Client: How does a minibinder grip a surface where small hydrophobic side chains lie among acids, amides and arginines, so that covering the greasy parts risks stripping water from the polar ones? My target is a B12-binding domain-containing protein from Actinomycetota.

Target sequence: MAHAVRLVVAVLGPQTENRVVERMAGVVRDLGVEVICAGTGPPIMSLVAAVVQEDADALALVISDDGQCPSVLELLRLLRLECGERVRVVVKGGLSPFSRAKLHDQGVSLILGPDDPPESVLQVVKPVPQRGE

Starting binder: MRIEFFLGRVRVEIELRRRGRIRIALSREDEEGRVIEYGYVLDLRKNILFSLPSEGPPRDPNRNYEMVPYPSREEAIRVLLRGLREAYRALA

Co-folded model of the target and the binder:
Amino acid sequence: MAHAVRLVVAVLGPQTENRVVERMAGVVRDLGVEVICAGTGPPIMSLVAAVVQEDADALALVISDDGQCPSVLELLRLLRLECGERVRVVVKGGLSPFSRAKLHDQGVSLILGPDDPPESVLQVVKPVPQRGE
Amino acid sequence: MRIEFFLGRVRVEIELRRRGRIRIALSREDEEGRVIEYGYVLDLRKNILFSLPSEGPPRDPNRNYEMVPYPSREEAIRVLLRGLREAYRALA
């Protein structure tokens, strides 16, 4: 399918969120989205490389806790440096209101709580309406 | 711009991308219909080589995408050509 949306998905930290990634991947693949699974605990430079290599439209990050917010911020900085603002970013996991505000200010497209359905990632992989009709 | 051709059974794709990048990928379909691919993106402005792990099953969670800067365009190209030769030998 020409112009299929490409989504890179990763878990930033220890292992335990693989089921979330698998459900996200399944849901979005059913809509014709190409999913690249970057695994669990990859270095942030590897995630940037994956986005560049795959020419991804979006990046979904699953985190374990709020303490990972600094790593997400550094990843966003590197992603902007290598890809500009074009790549939409989703972060799923438990984040404090302070961390959510920081991520929002840095251009994260969607923040999902730990109990939000993985299917909500569809919001960043669906075409955005160009104009209201 | 995207160019696609075959060298024997190996599919070659070359794609010009934004930001001064060029993608080159070599792939082959195995007997079970699975695609084995080696991919590279060269950033000609920054002399950075991005490499893609094989997409064959099973996915190894310890394999990482790499990005490596080089001191010159000539060195980046030399490394890329070596990688492409090795990829071709692995696929042919």
């Amino acid at each position: 399918m020409a112009h299929a949306v490409r989504l890179v998905v990763a878990v930033l930290g220890p292992q335990t969120e693989n089921r979330v990634v698998e459900r996200m991947a399944g849901v979005v693949r059913d809509l014709g989205v190409e999913v690249i699974c970057a695994g669990t605990g990859p270095p942030i430079m590897s995630l940037v490389a994956a986005v560049v290599q795959e020419d991804a439209d979006a990046l979904a990050l699953v985190i374990s806790d709020d303490g990972q917010c600094p790593s997400v911020l550094e990843l966003l900085r590197l992603l902007r440096l290598e890809c500009g603002e074009r790549v939409r970013v989703v972060v799923k996991g438990g984040l404090s209101p302070f961390s959510r505000a920081k991520l929002h200010d840095q251009g994260v497209s969607l923040i999902l709580g730990p109990d939000d359905p993985p299917e909500s990632v569809l919001q960043v992989v669906k075409p955005v309406p160009q104009r209201g009709e | 711009m995207r160019i696609e051709f075959f060298l024997g059974r190996v599919r070659v794709e070359i794609e010009l991308r934004r930001r001064g990048r060029i993608r080159i990928a070599l792939s082959r379909e195995d007997e079970e219909g699975r695609v084995i691919e080696y991919g590279y993106v060269l950033d000609l402005r920054k002399n950075i080589l991005f490499s893609l792990p094989s997409e064959g099953p099973p996915r190894d969670p310890n394999r990482n995408y790499e990005m490596v800067p080089y001191p010159s365009r000539e060195e980046a190209i030399r490394v890329l050509l070596r990688g492409l030769r090795e990829a071709y030998r692995a696929l042919a």

Consultant: Buried polar groups generally need new partners. Here the binder's strands lie against the target helix bearing Ala49, Val52 and Gln53, with target Glu82 nearby. Every structure and outcome we discuss is computed, and none reflects a measured affinity. Each mutant makes its changes to the running best binder.

Client: What about proline in place of Arg18, leucine in place of Arg21 and tyrosine in place of Phe50?

Consultant: Predicted binding is sharply reduced, with no reliable pose. Binder Arg21 originally rests on target Val52 and bonds to both the carboxylate and backbone of target Glu82. Leucine can make neither bond, and proline may distort its strand, but the effects are inseparable.

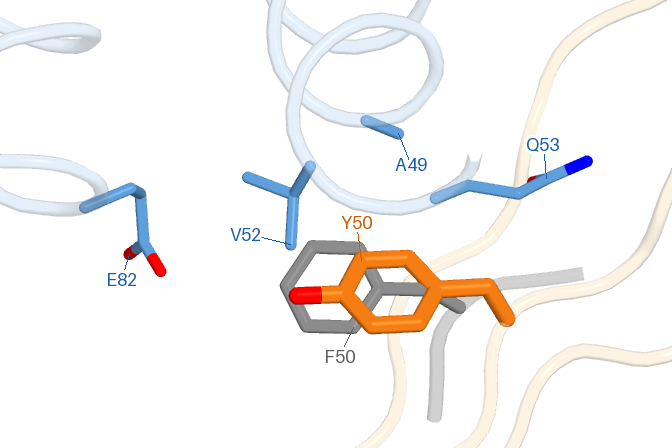
Tyrosine (orange) in place of Phe50 (gray), with target Ala49, Val52, Gln53 and Glu82 (blue). Throughout, dashed lines are the polar contacts of just the one model drawn; the text counts only contacts that most of the models share.

Client: And asparagine in place of Arg17, valine in place of Lys46 and asparagine in place of Tyr65?

Consultant: This mutant comes out far behind in the prediction, in a different pose. Binder Asn17 hydrogen-bonds to target Gln53 and Glu54, but that apparently cannot offset losing Lys46's salt bridge to target Glu82 and Tyr65's broad coverage of the helix.

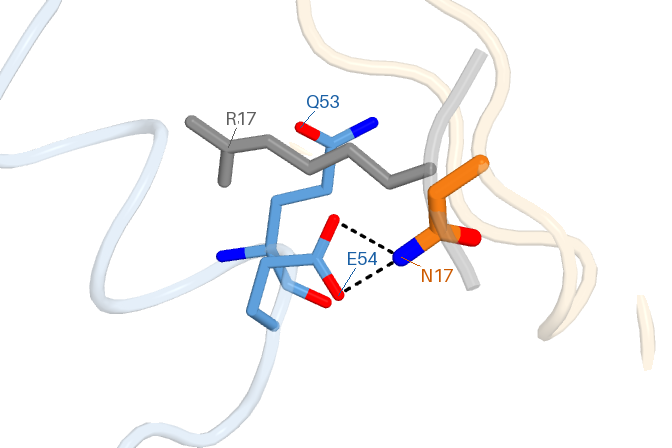
Asparagine in place of Arg17 by target Gln53 and Glu54, with the old binder overlaid on the new pose.

Client: Tyrosine in place of Phe50, leucine in place of Tyr70 and glutamine in place of Ala92?

Consultant: The modelled interaction gets much weaker. Binder Tyr50 still covers target Ala49 and Val52 and adds a hydrogen bond to target Glu82; the other changed positions make no lasting contact. Contacts shift elsewhere, with binder Met67 leaving target Ala49, so an added hydrogen bond guarantees nothing.

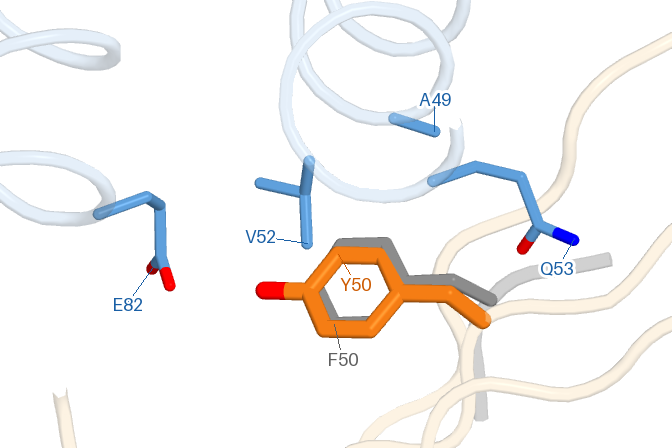
Tyrosine in place of Phe50, beside target Ala49, Val52 and Glu82.

Client: How about glutamine in place of Arg21, phenylalanine in place of Tyr38 and serine in place of Glu66?

Consultant: These are predicted to destabilize the complex severely, leaving its arrangement uncertain. Binder Tyr38 and Glu66 hardly engage the target, so the likeliest cause is that neutral glutamine cannot keep Arg21's salt bridge to target Glu82.

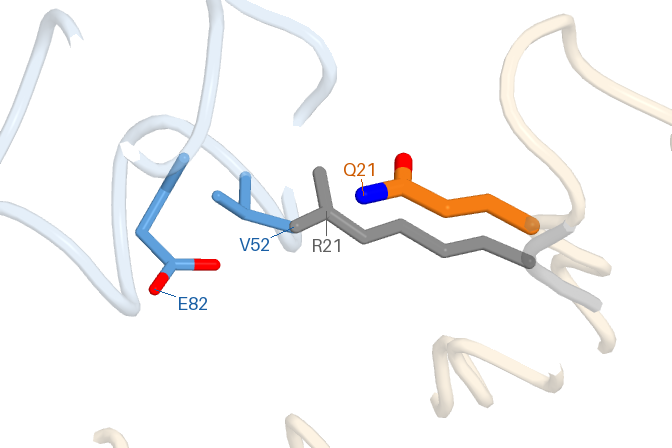
Glutamine in place of Arg21, with target Val52 and Glu82.

Client: Isoleucine in place of Phe50, valine in place of Arg59 and leucine in place of Glu66?

Consultant: The set is predicted to be very damaging, and no convincing pose emerges. Of these binder residues, only Phe50 sits firmly on the target, over Ala49 and Val52. Branched isoleucine may fit there less well than a flat ring.

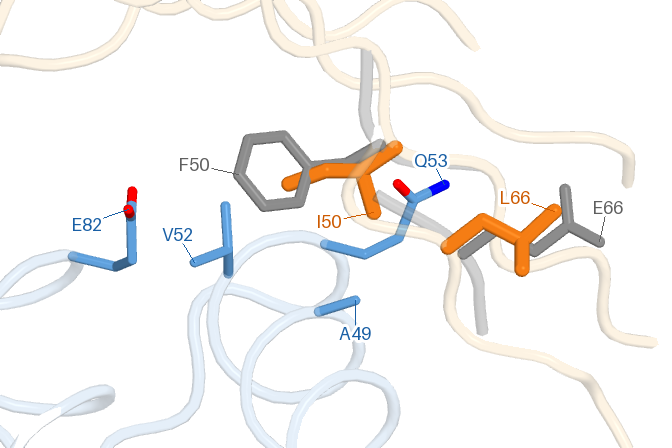
Isoleucine in place of Phe50 and leucine in place of Glu66, overlaid on the earlier pose by target Ala49 and Val52.

Client: What of isoleucine in place of Arg18, threonine in place of Phe50 and leucine in place of Asn64?

Consultant: Predicted binding is greatly reduced, without a dependable pose. Small, polar threonine probably cannot cover target Ala49 and Val52 as the ring does. Binder Arg18's contact with target Arg86 may also matter, while Asn64 only grazes the target.

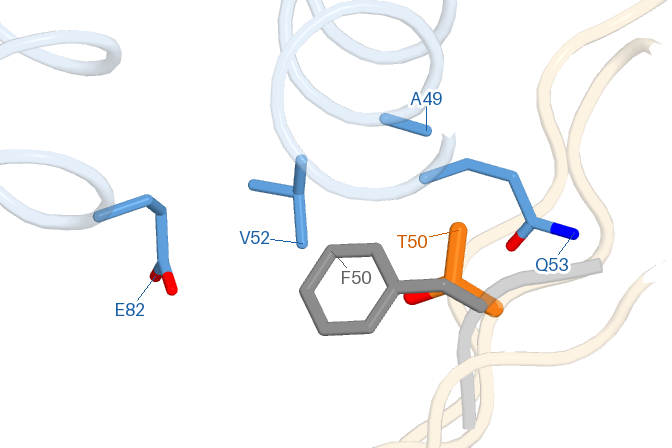
Threonine in place of Phe50, overlaid on the earlier pose by target Ala49 and Val52.

Client: Tryptophan in place of Val41 and tyrosine in place of Lys46?

Consultant: The pair falls far behind in the prediction and cannot be placed reliably. Binder Val41 lies against target Gln53, where tryptophan may be too bulky, and tyrosine lacks the charge that pairs Lys46 with target Glu82.

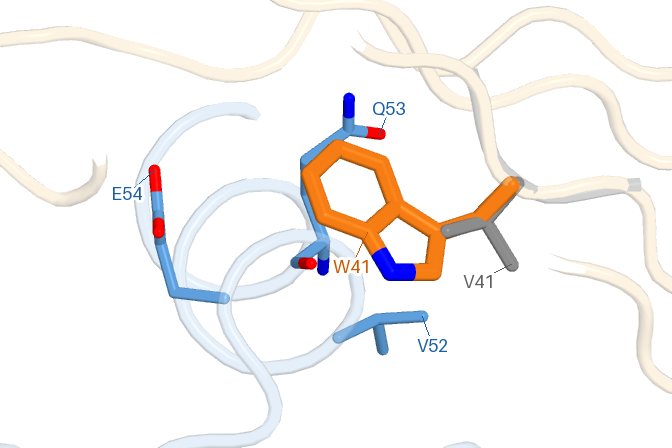
Tryptophan in place of Val41, overlaid on the earlier pose by target Val52, Gln53 and Glu54.

Client: Phenylalanine in place of Tyr40, with leucine in place of Tyr65?

Consultant: The modelled interaction gets far weaker, with no clear pose. Binder Tyr40 merely brushes target Gln53, whereas Tyr65 spans target Ala49, Ala50 and Gln53 and hydrogen-bonds to Glu54. Losing that ring and hydroxyl is the likelier cause.

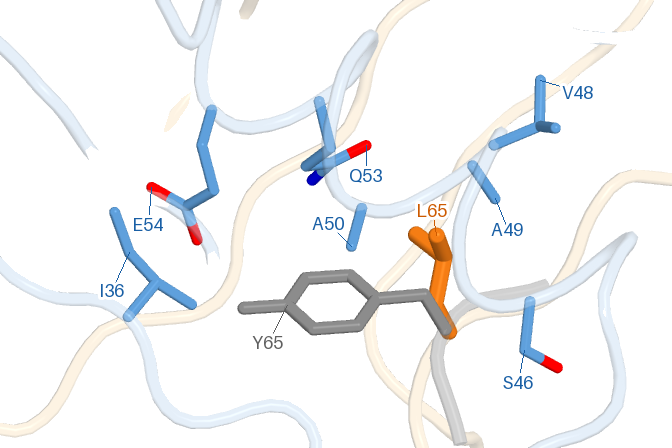
Leucine in place of Tyr65, overlaid on the earlier pose by target Ala49, Ala50, Gln53 and Glu54.

Client: Phenylalanine in place of Tyr40, with glutamate in place of Arg82?

Consultant: Predicted binding is improved, and this becomes the running best. Binder Phe40 still only brushes target Gln53, and the binder's new Glu82 has no steady target partner. Binder Lys46 gains a hydrogen bond to target Leu81's backbone while Tyr65 leaves target Ile36, which hardly explains the gain. The result does strengthen the suspicion about leucine at binder position 65.

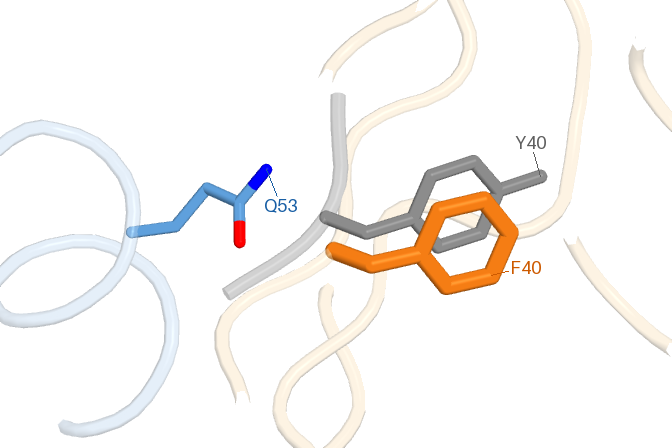
Phenylalanine in place of Tyr40, beside target Gln53.

Client: What about methionine in place of Arg59, lysine in place of Asn64 and histidine in place of Tyr65?

Consultant: They are predicted to destabilize the complex greatly, and the pose is unresolved. In the running best, binder Arg59 forms salt bridges with target Glu34 and Glu54, which methionine cannot. Histidine's smaller ring may also cover less of the target helix than tyrosine.

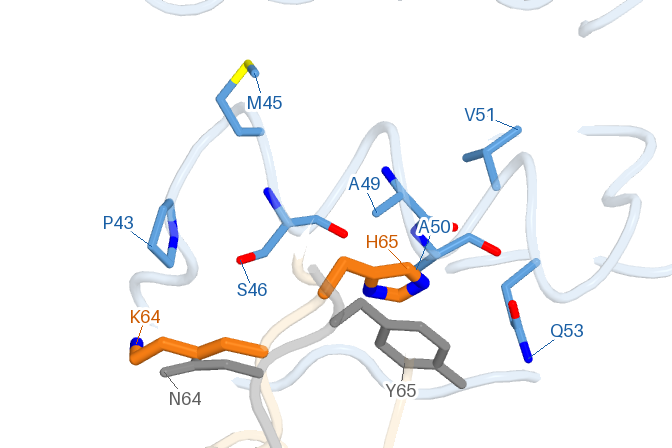
Histidine in place of Tyr65 and lysine in place of Asn64, overlaid on the earlier pose by target Ser46, Ala49 and Gln53.

Client: Valine in place of Arg19, glutamate in place of Phe50 and threonine in place of Tyr65?

Consultant: This is predicted to be highly damaging, with no trustworthy pose. Both rings on the target helix disappear, as does the arginine that hydrogen-bonds to the backbone of target Leu81 and Glu82. Burying a carboxylate against target Ala49 and Val52 is probably costly too.

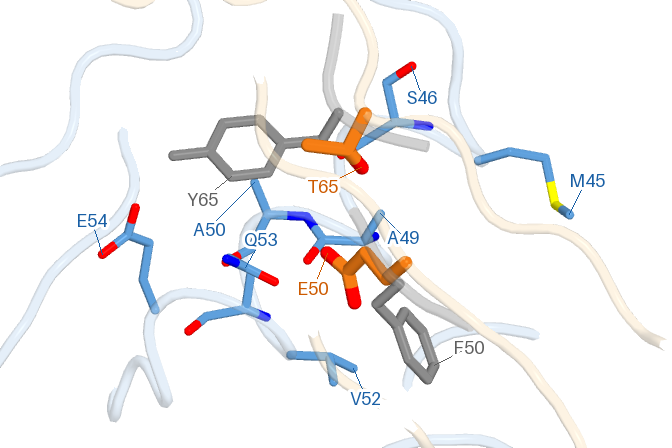
Threonine in place of Tyr65 and glutamate in place of Phe50, overlaid on the earlier pose by target Ala49, Val52 and Glu54.

Client: Leucine in place of Arg59 and asparagine in place of Glu66?

Consultant: The mutant comes out behind in the prediction, though less drastically. Binder position 66 skims target Ala49 either way, but Leu59 loses the salt bridges to target Glu34 and Glu54 and the contact with Ile36, which plausibly explains the decline.

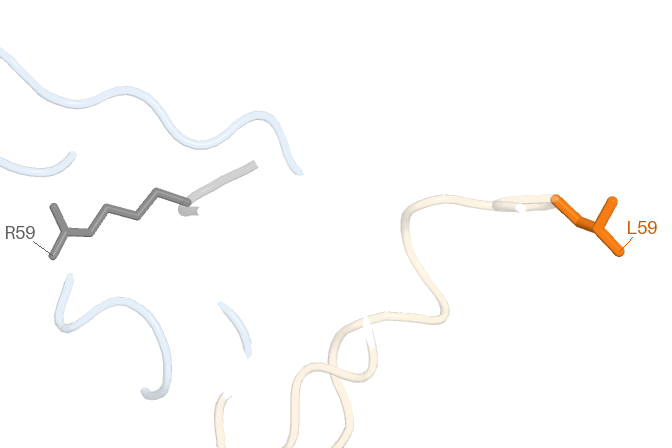
Leucine in place of Arg59, with the old binder overlaid on the new pose and no target residue close enough to draw.

Client: Leucine in place of Phe40, leucine in place of Phe50 and tyrosine in place of Met67?

Consultant: Predicted binding is steeply reduced, and placement is uncertain. Flexible binder Met67 fits among target Met45, Val48, Ala49 and Glu82, where a rigid ring may clash. Leucine may also be a poor substitute for Phe50's flat face.

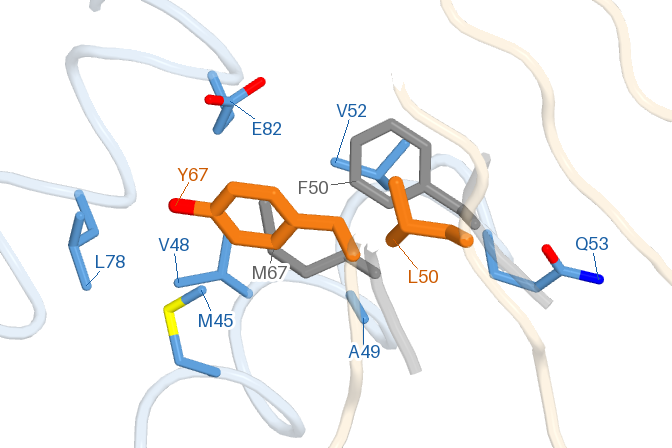
Tyrosine in place of Met67 and leucine in place of Phe50, overlaid on the earlier pose by target Met45, Val48, Ala49 and Val52.

Client: And isoleucine in place of Arg17 with phenylalanine in place of Arg18?

Consultant: The modelled interaction gets much weaker, with no settled pose. Binder Arg17 hydrogen-bonds to the backbone of target Val52 and Gln53, and Arg18 pairs with target Asp55. Although both sit near target arginines, their polar bonds seem to outweigh the repulsion.

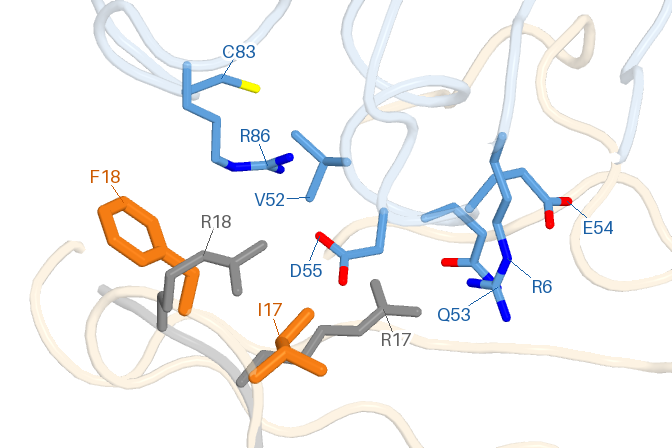
Isoleucine in place of Arg17 and phenylalanine in place of Arg18, overlaid on the earlier pose by target Arg6, Asp55 and Arg86.

Client: Tyrosine in place of Arg17, glutamine in place of Arg59 and arginine in place of Tyr65?

Consultant: This lands far behind in the prediction, lacking a credible pose. It puts binder Arg17's hydrogen bonds, Arg59's salt bridges and Tyr65's packing at risk together, so no single change can be blamed.

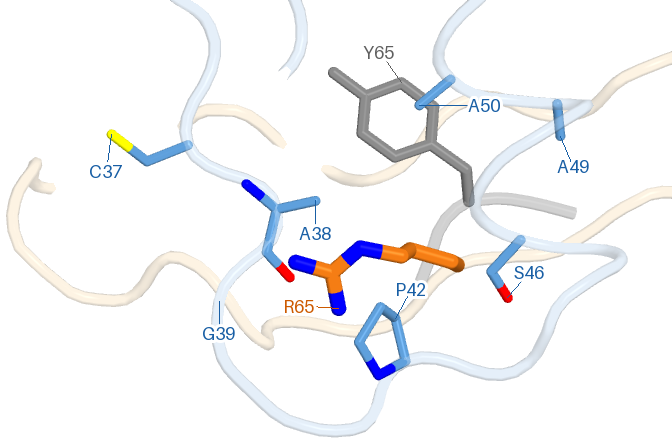
Arginine in place of Tyr65, overlaid on the earlier pose by target Ser46, Ala49 and Ala50.

Client: Arginine in place of Glu29, leucine in place of Glu37 and glutamate in place of Pro58?

Consultant: These are predicted to stabilize the complex, and all join the running best. None of these positions steadily touches the target, before or after. Elsewhere, binder Phe40 and Phe50 gain backbone hydrogen bonds to target Gln53, and binder Leu52 settles against it, suggesting an indirect adjustment of the sheet.

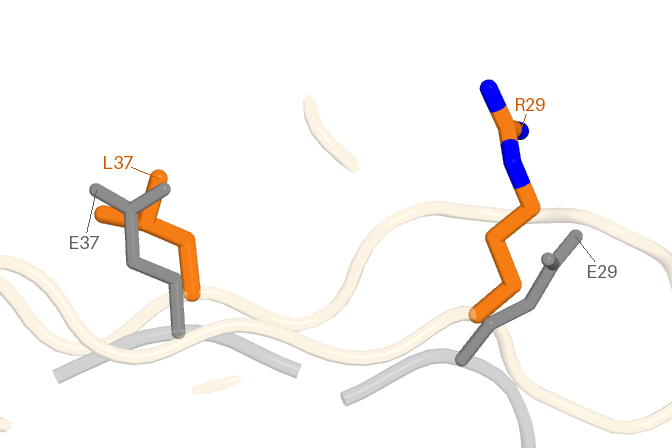
Arginine in place of Glu29 and leucine in place of Glu37, with no target residue close enough to draw.

Client: How about lysine in place of Pro53, threonine in place of Glu66 and aspartate in place of Val68?

Consultant: The combination is predicted to be advantageous and is carried forward. Binder Thr66 only skims target Ala49, as glutamate does, and the other two stay unengaged. However, binder Arg63 now rests on target Ile36 and hydrogen-bonds to target Cys37's backbone. Removing a proline from a strand may help, but that change is not isolated.

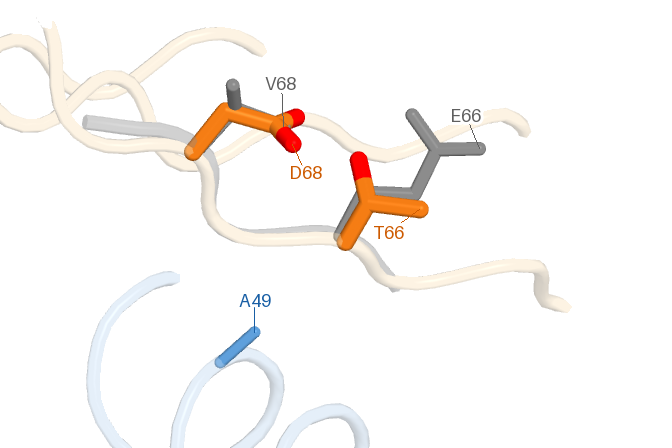
Threonine in place of Glu66 and aspartate in place of Val68, with target Ala49.

Client: Glutamate in place of Arg23, tryptophan in place of Asp43 and lysine in place of Arg63?

Consultant: Predicted binding is heavily reduced, with no reliable arrangement. Removing binder Asp43 should ease repulsion from target Glu82, but tryptophan may crowd that spot. Lysine may not reproduce Arg63's hold on target Ile36 and Cys37, and binder position 23 reverses its charge near target Gln53.

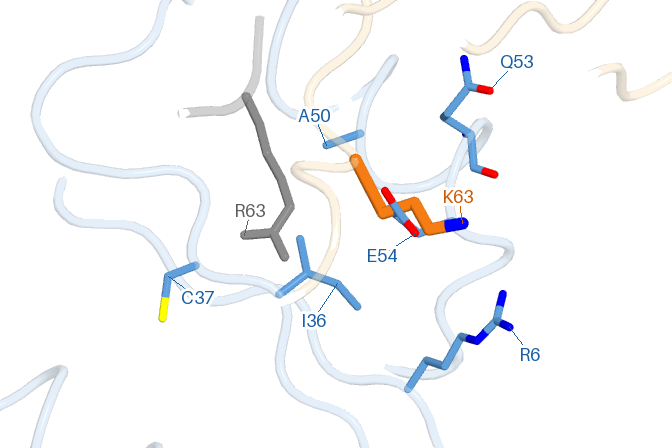
Lysine in place of Arg63, overlaid on the earlier pose by target Ile36 and Cys37.

Client: Glutamate in place of Leu37, tyrosine in place of Phe40 and serine in place of Thr66?

Consultant: Predicted binding is essentially unchanged, so the running best stays. Binder position 37 remains unengaged, while 40 and 66 still graze target Gln53 and Ala49, respectively. Two changes restore starting residues, suggesting that neither Leu37 nor Phe40 is essential to the earlier gains.

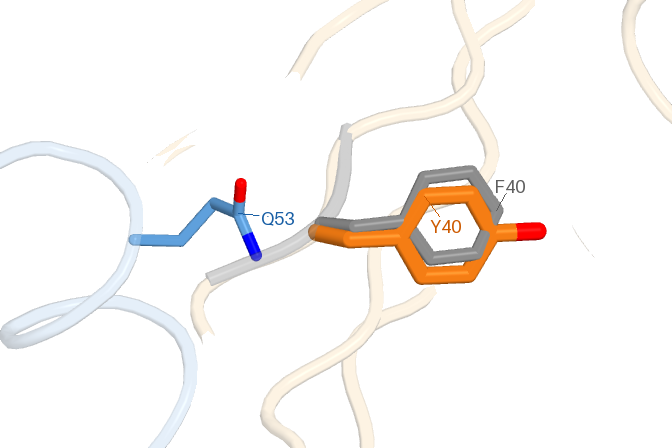
Tyrosine in place of Phe40, beside target Gln53.

Client: Which design is best overall?

Consultant: The binder carrying Arg29, Leu37, Phe40, Lys53, Glu58, Thr66, Asp68 and Glu82. It comes out far ahead of the start in the prediction, with a confidently modelled interface.

Final binder: MRIEFFLGRVRVEIELRRRGRIRIALSRRDEEGRVILYGFVLDLRKNILFSLKSEGPERDPNRNYTMDPYPSREEAIRVLLEGLREAYRALA

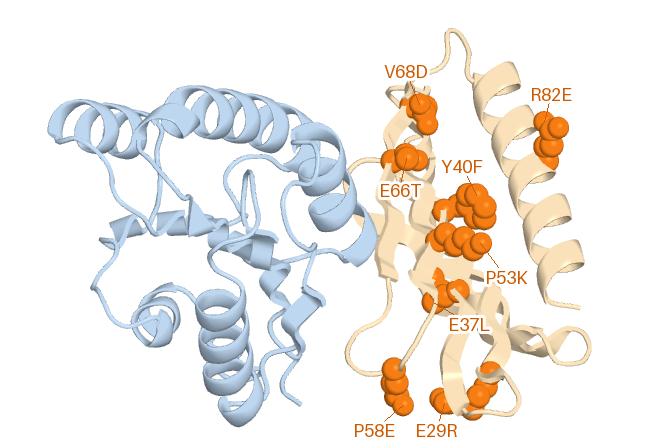
The whole final complex, with the target pale blue, the binder pale orange and side chains that differ from the start as orange spheres.

Client: So what does this target want from a binder?

Consultant: The predictions favor a hydrophobic center: binder Phe50 over target Ala49 and Val52, Tyr65 along the helix and bonded to target Glu54, and flexible Met67 against target Met45 and Val48. Binder Val41 and Leu52 lie against target Gln53, which also bonds to the binder's backbone.

Around that center they favor long, positive hydrogen-bond donors: binder Arg21 and Lys46 for target Glu82, Arg18 for target Asp55, and Arg17 and Arg63 for the target's backbone.

Because the changes come in groups, these individual roles are inferences. Still, the predictions argue against replacing the central rings, trading those positive residues for neutral ones, or adding bulk at binder positions 41, 43 and 67. They favor keeping the contact residues and varying the positions that support them.